Engineer: Which surface of the target does the binder cover?

Analyst: A mostly helical face of a Bacillaceae cob(I)yrinic acid a,c-diamide adenosyltransferase, where acidic side chains lie among hydrophobic ones. All structures and outcomes here come from computation, not experiment.

Engineer: The target sequence is: MRLYTRTGDEGMTRVKGGKKAKDSVRVEAYGSCDELNCFVGRAVSLLTQTEHLDIRDDLTAIQHEIFDCASDLSNIRESAVFKVKKDRIDKLETLIDTYQKEVRQMNGSVTFPAPAQELVLCASIAKRIERKITTLHKEEQINEIVLAYMNRLSDLLNISAKVVSVRGNAG

The starting nanobody is: EVQLVESGGGLVQAGGSLRLFCAASGFTFSDYWMAWLRQAPGKRREWVALIYPDGEKNYADSVKDRFTISRDNAKNTVSLQMNSLKPEDTAIYFCARKEPLSPLLWGQGTQVTVSS

Predicted complex (target, then binder):
């Protein structure tokens, strides 16, 4: 089986319900989700310490949810049934608040270890995707929950980097 | 109502052994990885051990080869066998459940005191 196909050679790509130009705002939005997942995977691979495994578990689940976000963004069907629901936003908010409390209760020097650096980068990528989704939303219908999800995801990634940094001091 | 109830704590001399138990209720126990954490006076909460649904385990370096985590999915219990105890192991020990993308749920804890 060849690694490549030729379906993209004409500047087109497949979306749910048809084909779109590869440079369209919609393709840019969901295509960037693949990039984010790769960088989240790098952060996951660096979180090997016992005290970071809860965050690694969260990030692994986030990779599946980013995939669902991309799936919903690629869906242009009139009768679309979307995967990403409001309860996922509520879960992110609760987790963010919990980690914020943990960070506020910790004093001392803050390091910036490699997994924390990767998580800050991931947060920046999530913010860029949010801007692309905002642009898309001005022109086309979307699952608006995905926009909120990316906004909260960037916050979660940033606070997770801080948690990793403060827990890592204990060595 | 989700509950985690720790037991088995107490006073033990250095070099001794103790077995902690955690009884879980109110959720499908076999779906979740479970953990033990501890908090000594004046110190941060510390991860001790965790066990995945399939039985795979992970330990903090400070307790590796001395502590053994295990689970009984039929009885909805997690246990922590603690051998070769040191005064540094003195802490309140907490059983915890982790659901992905949810805050850690943990019980009230059980006191372990290791005298020198």
């Amino acid at each position: 089986m060849r690694l490549y196909t030729r379906t993209g050679d004409e500047g087109m790509t497949r979306v749910k319900g048809g084909k779109k130009a590869k440079d369209s705002v919609r393709v840019e939005a969901y295509g960037s989700c693949d990039e984010l997942n790769c960088f989240v995977g790098r952060a996951v691979s660096l979180l090997t310490q016992t005290e970071h495994l809860d965050i690694r578990d969260d990030l692994t689940a986030i990779q599946h949810e980013i995939f669902d976000c991309a799936s919903d963004l690629s869906n242009i069907r009139e009768s679309a049934v979307f995967k990403v629901k409001k309860d996922r936003i509520d879960k992110l908010e609760t987790l963010i608040d919990t980690y914020q409390k943990e960070v506020r209760q910790m004093n001392g020097s803050v390091t910036f270890p490699a997994p924390a650096q990767e998580l800050v980068l991931c947060a920046s990528i999530a913010k860029r995707i949010e801007r692309k989704i905002t642009t898309l939303h001005k022109e086309e219908q979307i699952n608006e929950i995905v926009l909120a999800y990316m906004n909260r995801l960037s916050d979660l990634l940033n606070i997770s980097a801080k948690v990793v940094s403060v827990r890592g001091n204990a060595g | 109502e989700v509950q985690l109830v720790e037991s088995g704590g107490g006073l033990v001399q250095a070099g001794g052994s103790l077995r902690l138990f955690c009884a879980a209720s109110g959720f499908t126990f076999s779906d979740y990885w479970m953990a033990w954490l501890r908090q000594a006076p004046g110190k941060r909460r510390e991860w001790v051990a965790l066990i995945y649904p399939d039985g795979e385990k992970n330990y903090a370096d400070s307790v590796k080869d001395r502590f053994t985590i295990s689970r009984d999915n039929a009885k909805n219990t997690v246990s922590l066998q603690m051998n070769s105890l040191k005064p540094e192991d003195t802490a309140i020990y907490f059983c915890a459940r982790k659901e992905p993308l949810s805050p850690l749920l943990w019980g009230q804890g059980t006191q372990v005191t290791v005298s020198s």

Numbering is sequential along each chain, with no antibody scheme. What's the binding outcome of S102F?

Analyst: A large predicted reduction. The binder's Ser102, in CDR3, only grazes the target's Asp58, Lys91 and Leu95. With phenylalanine there is no reliable pose, so a rigid ring may fit poorly here.

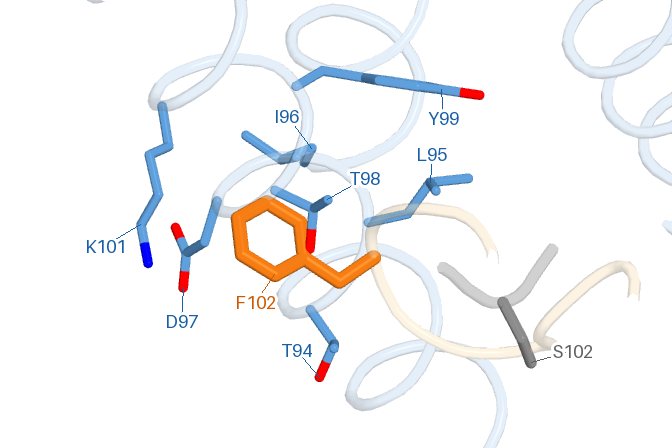
S102F laid onto the earlier pose near target Thr94, Leu95 and Thr98, with the old side chain gray, the new one orange and target residues blue. These views use one predicted model apiece and draw its polar contacts as dashes; only those that persist from model to model count as bonds in the text.

Engineer: Tell me plainly whether Y52D+L101S helps or harms binding.

Analyst: It harms predicted binding badly. Tyr52 in CDR2 lightly touches target Leu53 and Arg56. Leu101 in CDR3 lies against target Asp58, Ala61, Ile62 and Glu65, and its backbone hydrogen-bonds to that aspartate. The variant has no dependable pose. Lost hydrophobic packing or added negative charge could be responsible.

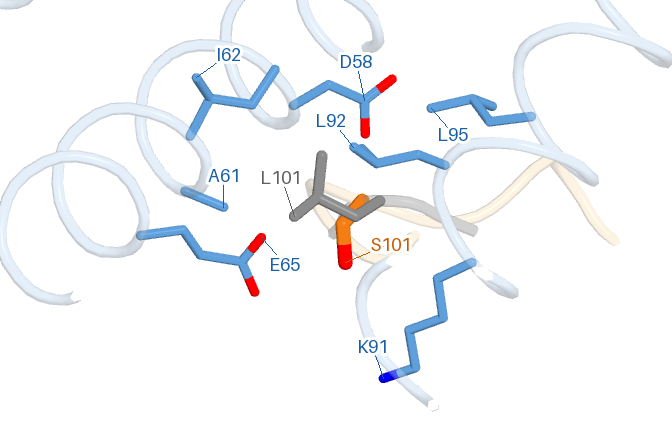
L101S laid onto the earlier pose beside target Asp58, Ala61, Ile62 and Glu65.

Engineer: Is W33I a gain or a loss?

Analyst: Seemingly a large loss in the model. Trp33 in CDR1 rests on target Asp54 and Asp57 and hydrogen-bonds to the latter. Isoleucine barely reaches Asp57; its short, branched shape may suit the spot poorly.

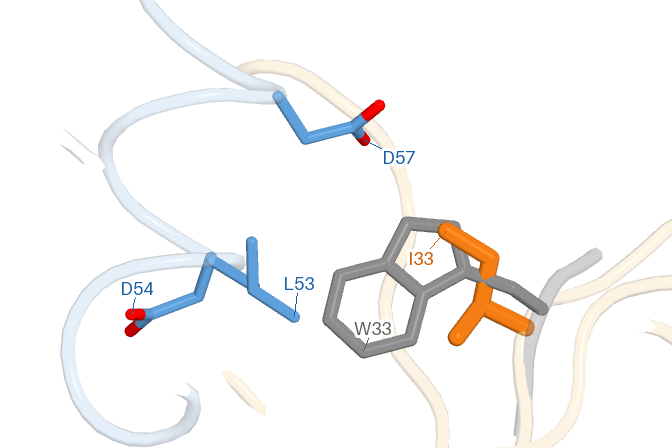
W33I beside target Leu53, Asp54 and Asp57.

Engineer: What's the outcome of K98R?

Analyst: No meaningful predicted shift. Lys98 in CDR3 packs against target Asp54 and forms a salt bridge with Asp58. Arginine keeps both and adds a hydrogen bond to the Asp54 backbone, while binder Tyr52 settles against target Asp57. Either positive side chain seems adequate, and lysine stays.

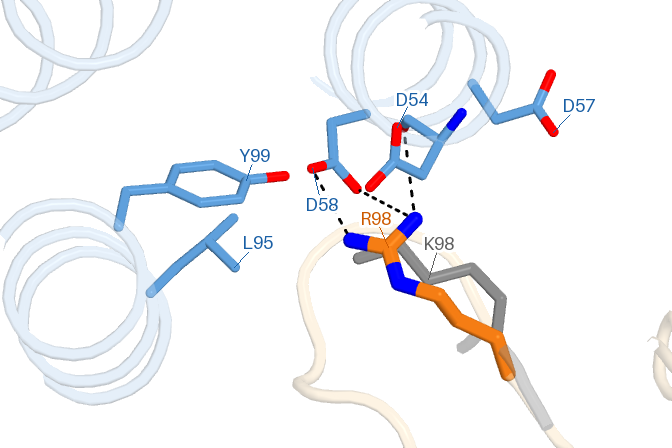
K98R beside target Asp54, Asp57 and Asp58.

Engineer: Does W33L+S102G help or harm?

Analyst: It harms heavily in the prediction, leaving no trustworthy pose. Leucine cannot make Trp33's hydrogen bond to target Asp57, and glycine may loosen CDR3, but their effects cannot be separated.

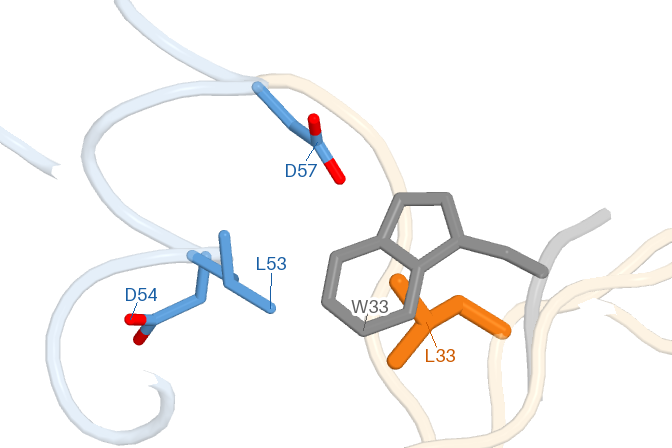
W33L near target Leu53, Asp54 and Asp57.

Engineer: Is N58H+S102T a gain or a loss?

Analyst: A predicted gain, and it becomes the current lead. In CDR2, Asn58 hydrogen-bonds to target Thr50 and contacts Leu53; histidine instead packs against both. Thr102, like serine, only skims the target. Binder Tyr52 gains packing on target Asp57, while Trp33 loses its hydrogen bond and framework Trp47 loses its packing on target Thr50. The histidine ring may cover this patch better, but neither mutation can take sole credit.

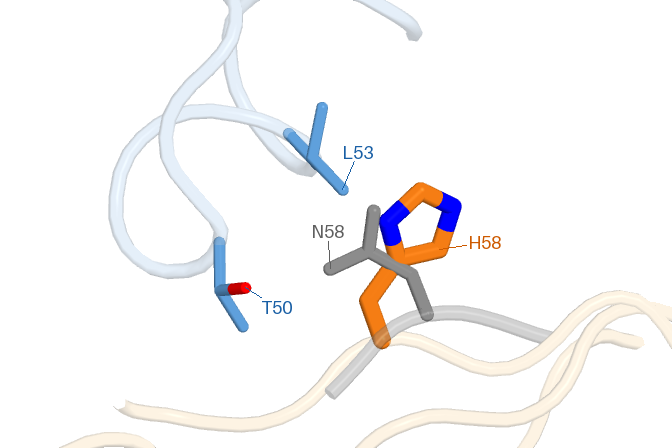
N58H beside target Thr50 and Leu53.

Engineer: What comes of W33K+H58M?

Analyst: A steep reduction in modelled binding. Lys33 trades tryptophan's packing on target Asp54 for a salt bridge with Asp57. Met58 keeps contact with target Leu53 but not Thr50. Binder Tyr52 loses its hydrogen bonds to target Arg56 and Asp57, along with its packing on Asp57. The new charge pair apparently cannot offset those losses.

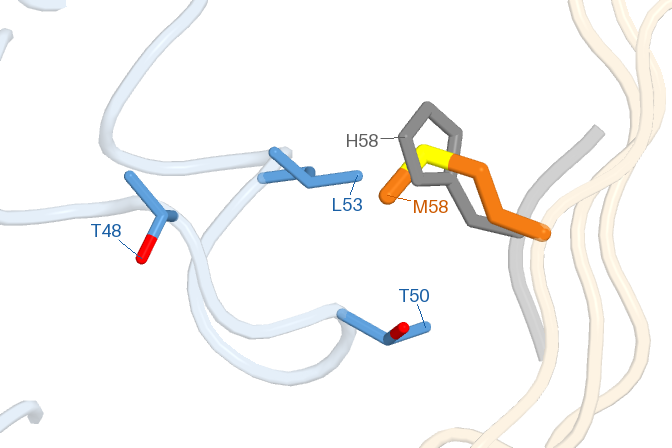
H58M near target Thr48, Thr50 and Leu53.

Engineer: Does Y59W help or harm?

Analyst: Neither, really, by the prediction. This CDR2 residue hydrogen-bonds to target Thr50 through its backbone, which tryptophan does equally. Tyrosine stays.

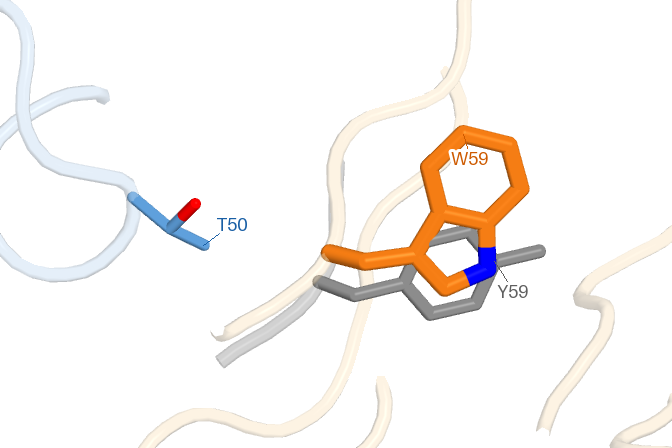
Y59W beside target Thr50.

Engineer: Is H58E a gain or a loss?

Analyst: A major predicted loss. The binder's His58 lies against target Thr50 and Leu53, whereas glutamate finds no stable contact. The pose shifts, separating Trp33 from target Asp54 and breaking hydrogen bonds from Tyr52 to target Asp57 and from framework Arg44 to the target's Val166 backbone. A carboxylate is probably a poor partner for leucine on an already acidic face.

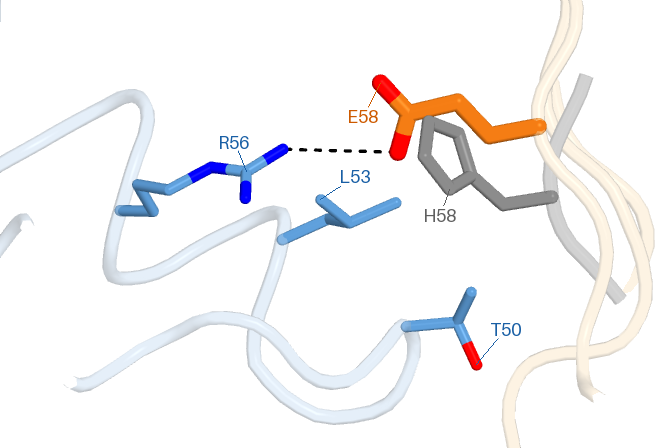
H58E near target Thr50, Leu53 and Arg56.

Engineer: What's the outcome of D54N+E99A?

Analyst: A predicted improvement, so this step gives the current lead. The binder's position 54, in CDR2, has no steady contact before or after, and position 99 in CDR3 just brushes target Asp58 either way. Trp33 regains its hydrogen bond to target Asp57. Removing two negative charges plausibly eases repulsion, though neither change is isolated.

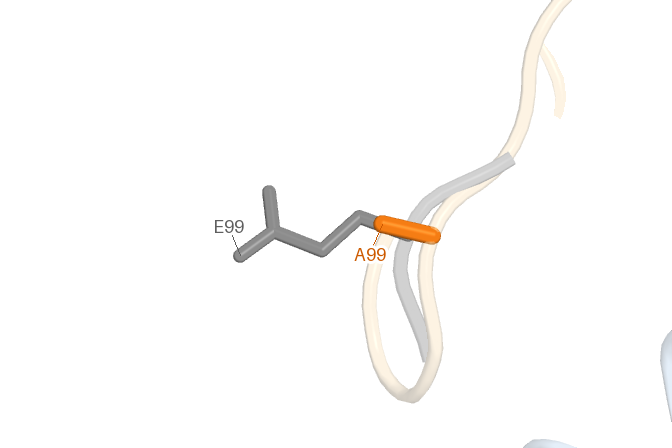
E99A, with no target residue close enough to draw.

Engineer: Does P103Y help or harm?

Analyst: It harms modelled binding greatly. Pro103 in CDR3 sits against target Thr94 and Thr98. Tyrosine holds no contact, the pose moves, and Leu50 in CDR2 comes off target Leu53. Proline's compact ring may both fit the threonines and shape the loop.

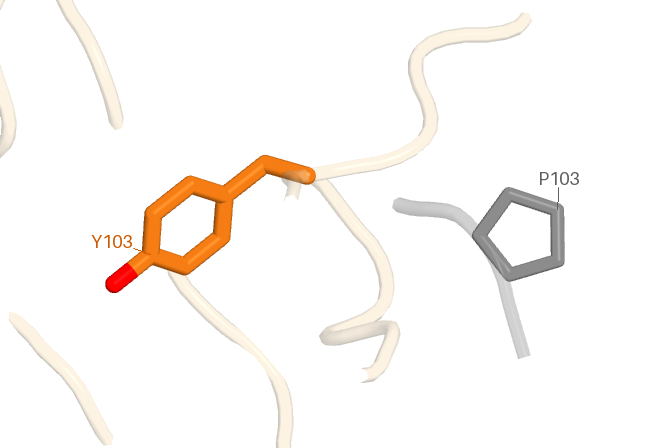
P103Y, with the old binder laid onto the new pose and no target residue close enough to draw.

Engineer: Is L50T+L101F a gain or a loss?

Analyst: A large computed loss. The binder's Thr50 only grazes target Thr50 and Leu53, where leucine packs on Leu53. Phe101 keeps the backbone hydrogen bond and most of leucine's neighbours, exchanging packing on target Asp58 for Lys91. Binder Trp47 regains contact with target Thr50. Thinner cover over Leu53 or an awkward ring could explain the drop.

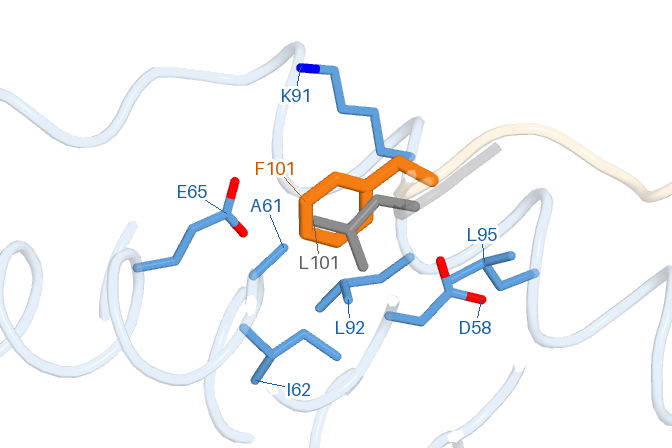
L101F among target Asp58, Ala61, Ile62, Glu65, Lys91 and Leu95.

Engineer: What does D31N do to binding?

Analyst: No meaningful shift is predicted. Neither residue at this CDR1 position keeps a target contact, so removing an acid does not help everywhere. Aspartate stays.

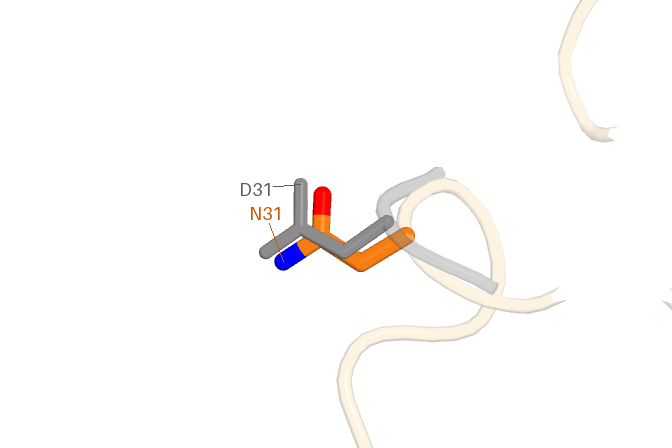
D31N, with no target residue close enough to draw.

Engineer: Does T102R help or harm?

Analyst: Neither, in the model. Threonine lightly touches target Asp58 and Leu95, while arginine brings a like charge near target Lys91 at no evident cost. Size alone therefore seems not to explain the phenylalanine result. Threonine stays.

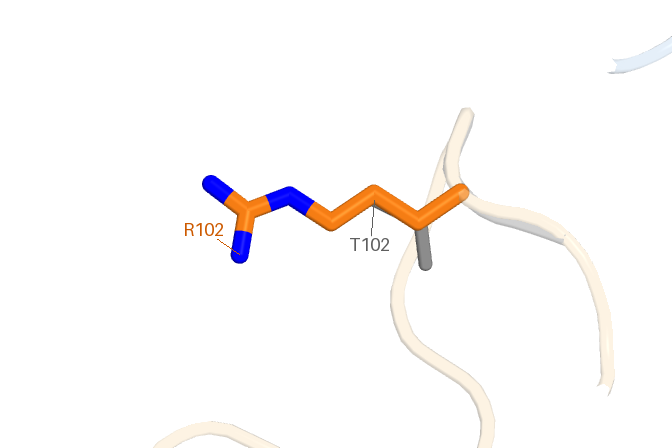
T102R, with no target residue close enough to draw.

Engineer: Is W33M a gain or a loss?

Analyst: Seemingly a gain in predicted binding, making it the current lead. Methionine gives up tryptophan's hydrogen bond to target Asp57 and barely meets Asp54, while binder Leu50 gains packing on target Thr50. The contacts do not really explain the gain. A flexible, uncharged chain may fit better than isoleucine, leucine or lysine, but those appear in earlier backgrounds, the latter two with second mutations.

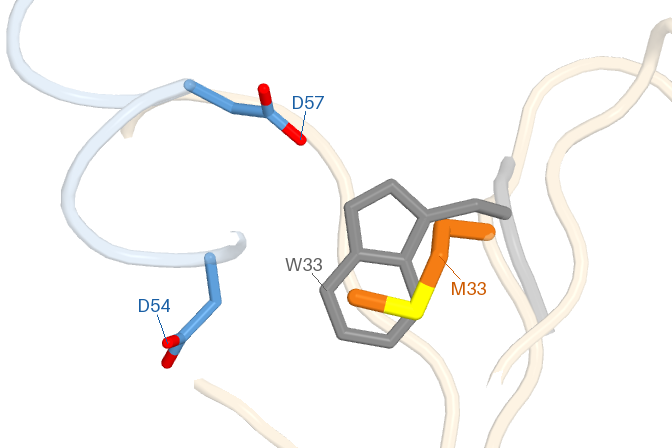
W33M near target Asp54 and Asp57.

Engineer: What's the outcome of H58V+P103T?

Analyst: A severe predicted reduction. Binder His58 contacts target Leu53, and Pro103 contacts target Thr94 and Thr98; neither replacement holds a contact. The pose shifts and Tyr59 loses its backbone hydrogen bond to target Thr50. Either mutation could contribute.

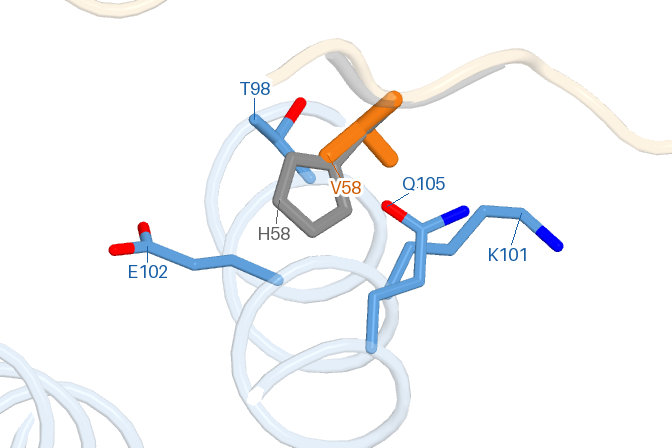
H58V, with the old binder laid onto the new pose near target Thr98, Lys101, Glu102 and Gln105.

Engineer: Which design is best overall?

Analyst: The one carrying W33M+D54N+N58H+E99A+S102T. Its predicted binding is far better than the start's, and its interface is modelled with confidence.

Its sequence is: EVQLVESGGGLVQAGGSLRLFCAASGFTFSDYMMAWLRQAPGKRREWVALIYPNGEKHYADSVKDRFTISRDNAKNTVSLQMNSLKPEDTAIYFCARKAPLTPLLWGQGTQVTVSS

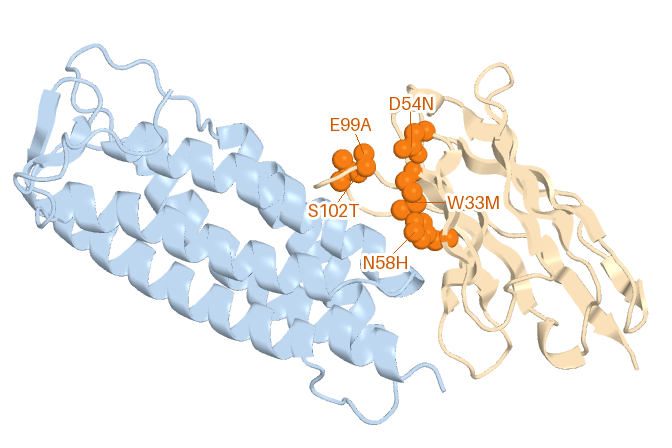
The final complex, with the target pale blue, the binder pale orange and side chains that differ from the start as orange spheres.

Engineer: What does this target want from a binder?

Analyst: The predictions favor uncharged cover over target Thr50 and Leu53, supplied by binder Leu50 and His58, with a backbone hydrogen bond from position 59. Target Asp54 and Asp58 suit lysine or arginine at binder position 98, while Tyr52 hydrogen-bonds to target Arg56 and Asp57, and Pro100 rests on Asp57. They favor keeping Leu101 against target Ala61 and Ile62, and Pro103 against target Thr94 and Thr98, although the Leu101 replacements come only in pairs. Framework Arg44 and Trp47 reach target Met106, Val166 and Arg167, but are never varied.

Within the binder, the predictions also favor methionine at 33 and neutral residues at 54 and 99 together. They argue against glutamate at 58, isoleucine at 33, phenylalanine at 102 and tyrosine at 103.